The starting design is a nanobody that sits against an acidic helix and a neighbouring strand of its target, a UspA domain-containing protein from Chloroflexota. CDR2 and CDR3 do most of the touching, largely through salt bridges.

Target: MTLRDILVPVDGSDASLEAVSLACMTAKRNKGKVYVVYVVEVHRSLPLDADLRPEAIKGEDVLDRAERRAEEVDFEVEGELLQARDAAHAIVDEAIERSVSGIILGVGYKRPLTEGTGLAWPRGGKPAPLRGEFRLGRVSQYVLENAPCEVWLIRLPMAE

Starting nanobody: QVQLQESGGGLVQAGGSLRLSCAAAGRNFSNYNMGWFRQAPGKEREFVGTMRAFSGRTYYADSVKGRFIISRDNAKNTVYLQMNSLKPEDTAVYYCAARRGRTLKEDNVDYWGQGTQVTVSS

All the structures and binding effects here are computed predictions, plausible but not measured. Numbering runs sequentially along each chain and follows no antibody scheme.

The first variant is R57W+R102K. The binder's Arg57, in CDR2, lies against the target's Glu60 and pairs with Asp61 and Asp64. Its Arg102, in CDR3, forms salt bridges to Glu60, Asp64 and Glu67, rests on Leu63 and makes a backbone hydrogen bond with Gly79. Carrying both substitutions, the modelled complex appears far less stable than the starting one. No reliable pose emerges. Losing two arginines beside an acidic helix is probably costly, but their shares can't be separated.

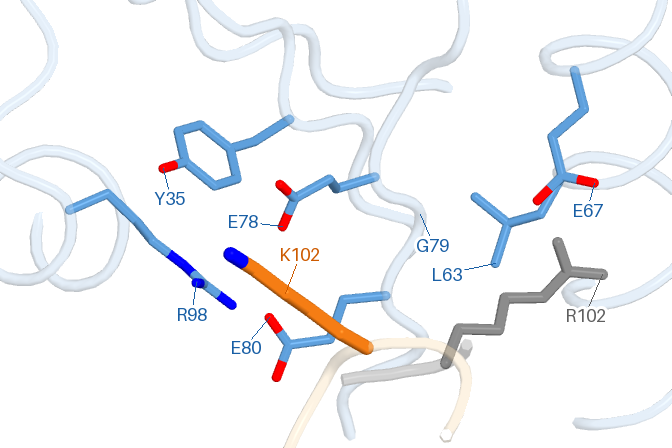
R102K laid onto the earlier pose near target Leu63, Glu67 and Gly79, with the old side chain gray, the new one orange and target residues blue. Here and below, any dashes link polar atoms that lie close in one sampled model; the text follows the consensus of the predictions, so the two can differ.

Next is S30R in CDR1, where serine only grazes Asp49 in a target loop. When it is introduced, predicted binding improves. The arginine rests against Asp49, so extra reach may be what helps; no salt bridge shows up. This becomes the best design so far.

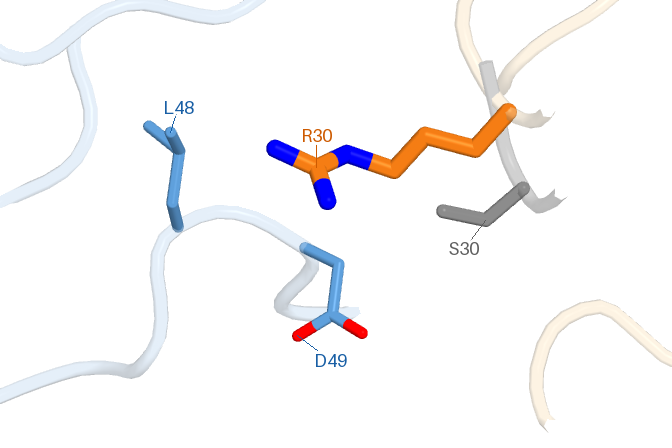
S30R beside target Leu48 and Asp49.

S55Q changes a CDR2 serine that nestles against Ala56, Ile57 and Glu60 of the target helix and hydrogen-bonds through its backbone to target Arg53. The substitution greatly weakens predicted binding. The model cannot place the binder with confidence, and my guess is that glutamine is too long for a spot so close to the helix. Ser55 stays.

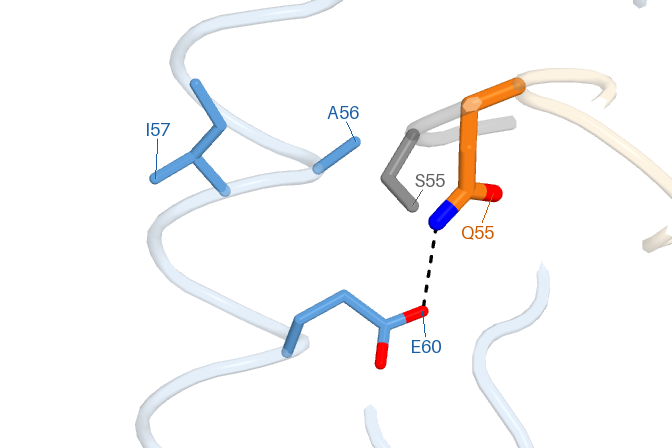
S55Q with target Ala56, Ile57 and Glu60.

R102D reverses the charge of the binder residue that pairs with Glu60, Asp64 and Glu67. The computed call is much worse. There is no trustworthy pose to inspect, but a carboxylate facing that acidic cluster should replace attraction with repulsion.

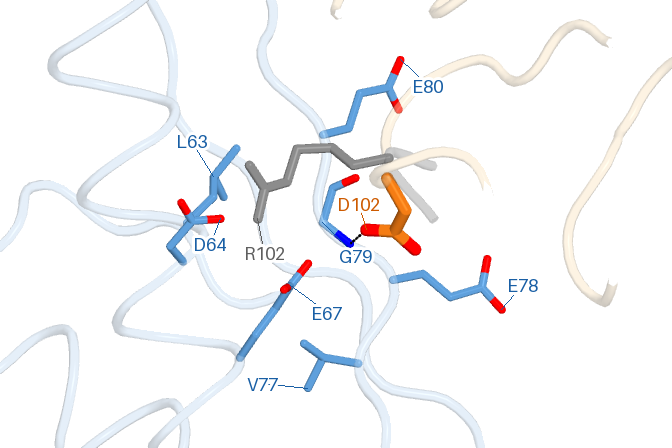
R102D near target Leu63, Asp64, Glu67 and Gly79.

Back in CDR1, R30L replaces the arginine resting on the target's Asp49. This is predicted to leave binding about as it is. Leucine leans on Asp49 too, which suggests that bulk matters more than charge here. With nothing gained, Arg30 is kept.

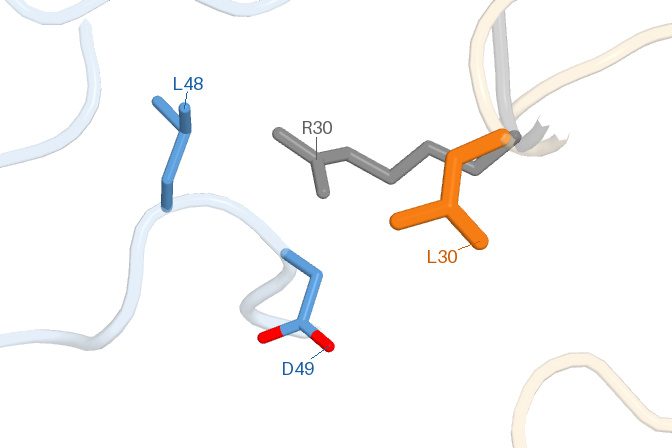
R30L beside target Leu48 and Asp49.

F54N+R57N alters two CDR2 residues: Phe54, which covers Leu81, Leu82 and Gln83 on the target strand, and Arg57, now paired with Asp61. With these substitutions, the binder is expected to bind much less tightly. No convincing pose is found. Asparagine is a poor partner for leucines and cannot form a salt bridge, so either change could be responsible.

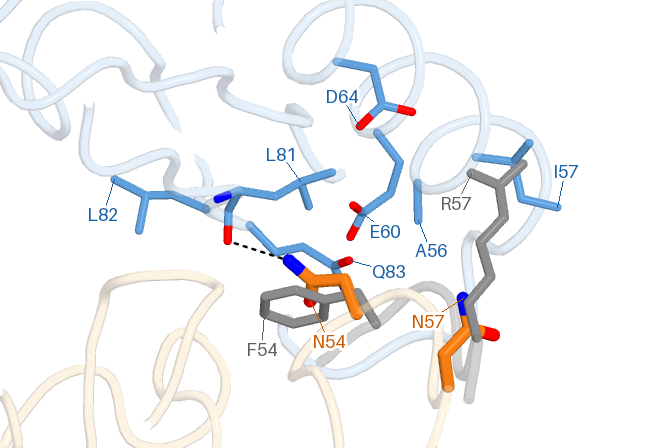
F54N+R57N with target Glu60, Asp64, Leu81, Leu82 and Gln83.

A53L+F54L puts leucines in place of the binder's Ala53, which just brushes Glu60, and Phe54, on the Leu81 to Gln83 stretch. Carrying this pair, the modelled complex appears more stable than the best design so far, and both are carried forward. Leu54 covers the same stretch, while Leu53 makes no lasting target contact. Elsewhere, the binder's Asn31 now touches Leu82 and hydrogen-bonds to the Gln83 backbone, Ser55 hydrogen-bonds to Glu60, and Arg52 no longer lies against Glu60. The loops may be seating better, though this variant can't say which leucine is responsible.

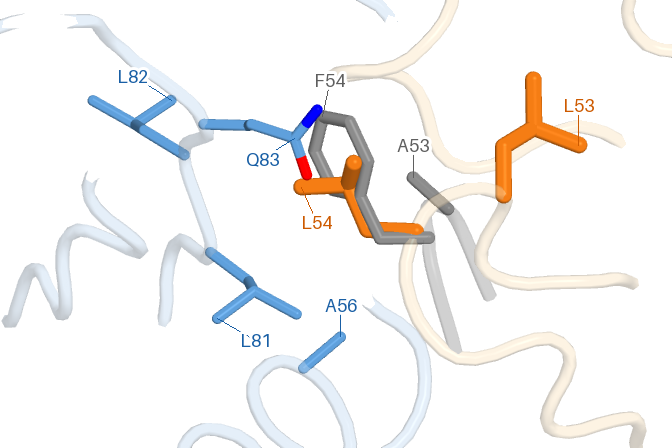
A53L+F54L with target Ala56, Leu81, Leu82 and Gln83.

R30S returns the binder's original serine to the position where arginine leans on Asp49. When it is introduced into the best design so far, predicted binding weakens. Serine has no persistent contact, and a backbone hydrogen bond from the binder's Arg100 to target Arg98 also disappears. That fits a preference for a larger side chain at position 30, and arginine remains.

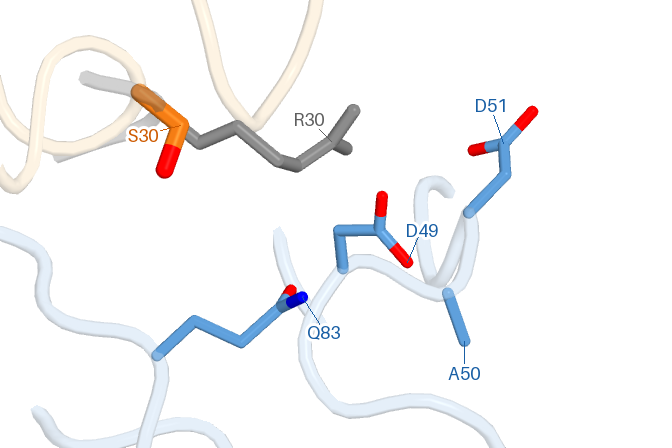
R30S near target Asp49 and Gln83.

In N31M+S55W, the binder's Asn31 is the residue touching Leu82 and the Gln83 backbone, and Ser55 is the one tucked against Ala56 and hydrogen-bonded to Glu60. The combination sharply weakens predicted binding. The pose becomes too uncertain to read. Methionine lacks asparagine's hydrogen-bonding amide, and tryptophan may crowd the helix, but neither is tested alone.

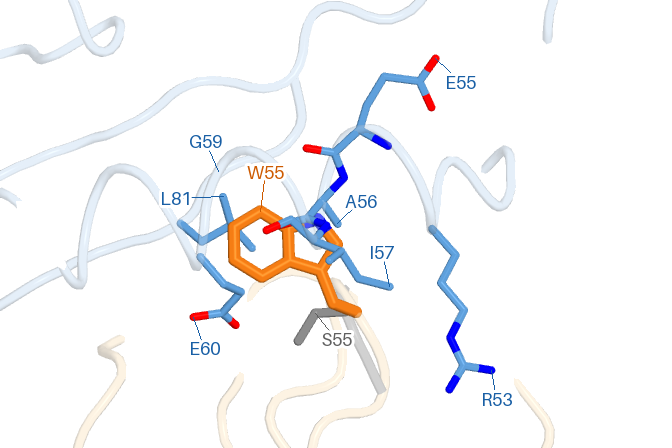
S55W laid onto the earlier pose, with target Arg53, Ala56, Ile57 and Glu60.

R52S shortens a CDR2 residue that forms a salt bridge with the target's Glu60. The computed call is better, and Ser52 joins the best design so far. Serine hydrogen-bonds to Glu60, while the binder's Arg30 loses its hold on Asp49. Glu60 already has Ser55 and Arg102 as partners, so a smaller residue may relieve crowding around it.

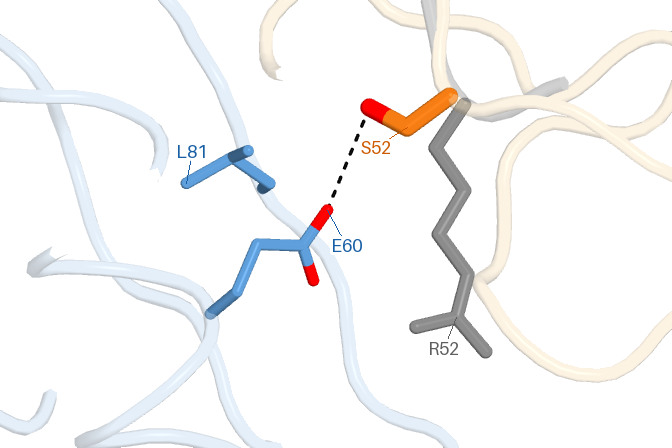
R52S with target Glu60 and Leu81.

L54F restores the binder's original phenylalanine where leucine covers Leu81, Leu82 and Gln83. This CDR2 reversion is predicted to weaken binding greatly. Phenylalanine touches the same residues, so the contacts don't explain the drop; a rigid ring may simply fit less well. Leu54 stays, now with evidence of its own, at least alongside Ser52 and Leu53.

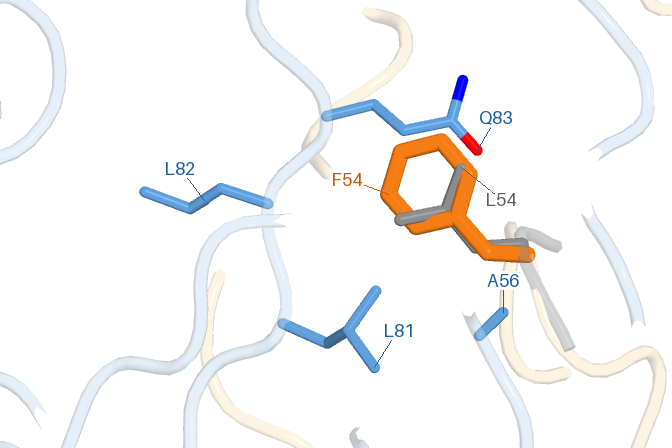
L54F with target Ala56, Leu81, Leu82 and Gln83.

S52A removes the binder hydroxyl that hydrogen-bonds to Glu60. With it, the binder is expected to bind about as tightly. Alanine hardly reaches Glu60, so the gain at position 52 probably owes more to small size than to the hydrogen bond. Serine is retained.

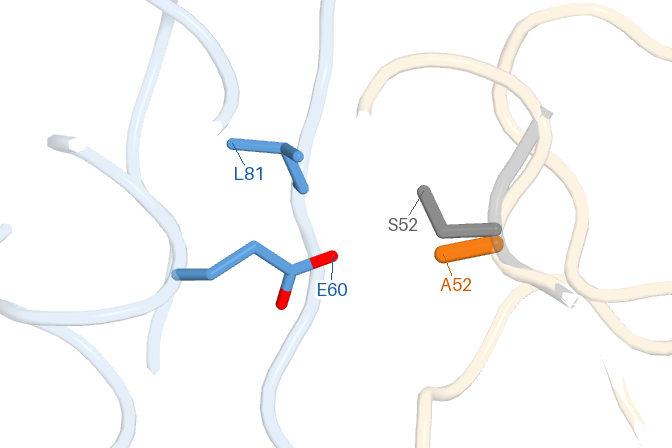
S52A with target Glu60 and Leu81.

R100Y changes a CDR3 arginine that paired with Glu80 at the start and now forms a salt bridge with Glu94, plus a backbone hydrogen bond to target Arg98. Carrying tyrosine, the modelled complex appears far less stable. The ring settles on Leu82 and both polar contacts are gone. The new packing seems a poor trade for them.

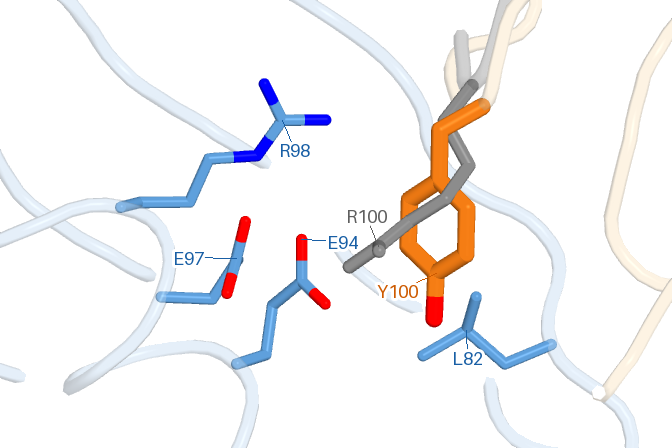
R100Y with target Leu82, Glu94, Glu97 and Arg98.

R102L puts a hydrophobic side chain at the binder position that bridges Glu60, Asp64 and Glu67, rests on Leu63 and Gly79, and hydrogen-bonds to the backbone of both. When it is introduced, predicted binding is much weaker. Leucine keeps the packing and the Gly79 backbone bond, but loses the salt bridges and the bond to Leu63. Those side-chain polar contacts therefore look like the essential part.

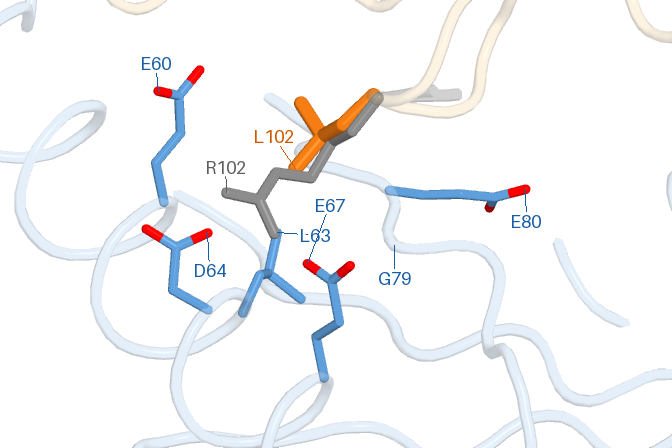
R102L with target Glu60, Leu63, Asp64, Glu67 and Gly79.

R30S+S55T changes the binder's Arg30, by now only skimming Leu48, Asp49 and Gln83, and its Ser55, which sits against Ala56 and Ile57 and hydrogen-bonds to Glu60. The pair weakens predicted binding by a large margin. No dependable pose results. Threonine keeps a hydroxyl, but its extra methyl may not fit. Since R30S was unfavorable by itself earlier, threonine can't be given all the blame.

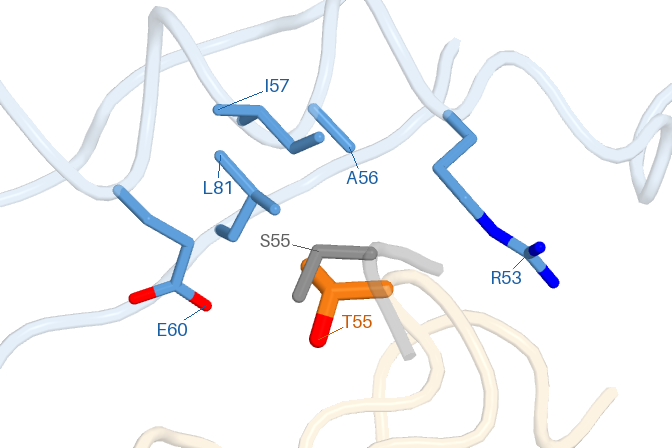
S55T with target Arg53, Ala56, Ile57 and Glu60.

R102K, this time alone, swaps one positive side chain for another at the binder position facing Glu60, Asp64 and Glu67. The computed call is much worse. Lysine keeps the packing on Leu63 and Gly79 and the Gly79 backbone bond, but pairs only with Asp64 and loses the hydrogen bond to Leu63. New contacts from the binder's Arg30 to Asp49 and Arg100 to Glu97 don't make up for it. Arginine's broad guanidinium group can probably serve several partners in a way that lysine's amine cannot.

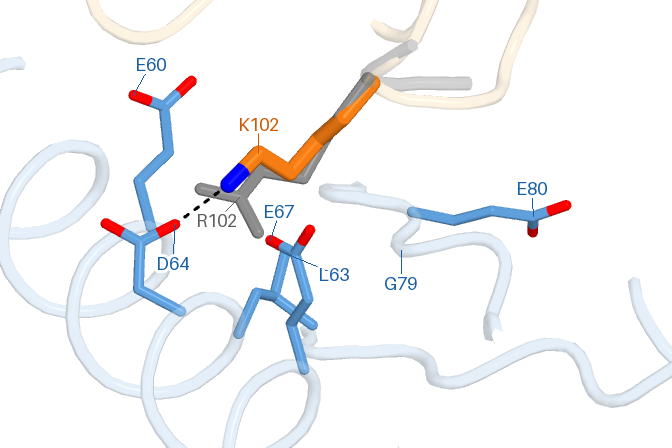
R102K with target Glu60, Leu63, Asp64, Glu67 and Gly79.

The best design overall carries S30R+R52S+A53L+F54L. It is predicted to bind far better than the starting nanobody, and its interface is modelled with confidence.

Final nanobody: QVQLQESGGGLVQAGGSLRLSCAAAGRNFRNYNMGWFRQAPGKEREFVGTMSLLSGRTYYADSVKGRFIISRDNAKNTVYLQMNSLKPEDTAVYYCAARRGRTLKEDNVDYWGQGTQVTVSS

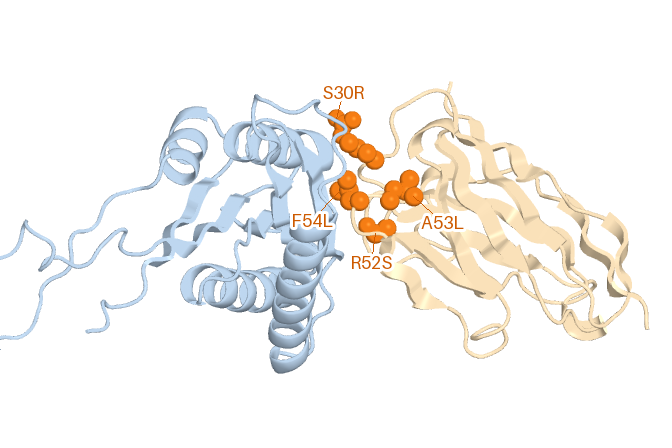
The final complex, with the target pale blue, the binder pale orange and the side chains that differ from the start shown as orange spheres.

For this target, the predictions favor positive charge in CDR3, above all arginine at binder position 102, where it spans the target's Glu60, Asp64 and Glu67. Aspartate, leucine and even lysine do badly there. Arg100, paired with Glu94, is strongly preferred to tyrosine. The binder's Arg99 and Lys105 pair with Glu78 and Glu76 but were never varied, and its Arg57, paired with Asp64, was only changed alongside other residues.

In CDR2, the predictions favor a compact fit: serine or alanine at 52, leucine over phenylalanine at 54 against the target's Leu81 to Gln83, and serine at 55 against the helix. Leu53 is carried along with no demonstrated role of its own. In CDR1, position 30 does better with some bulk, charged or not, and Asn31 supplies a hydrogen bond to the target strand, though it was not tested alone. The things to avoid are replacing the arginines at 100 and 102, enlarging Ser55, and assuming every salt bridge is worth keeping, since giving one up at position 52 improves predicted binding.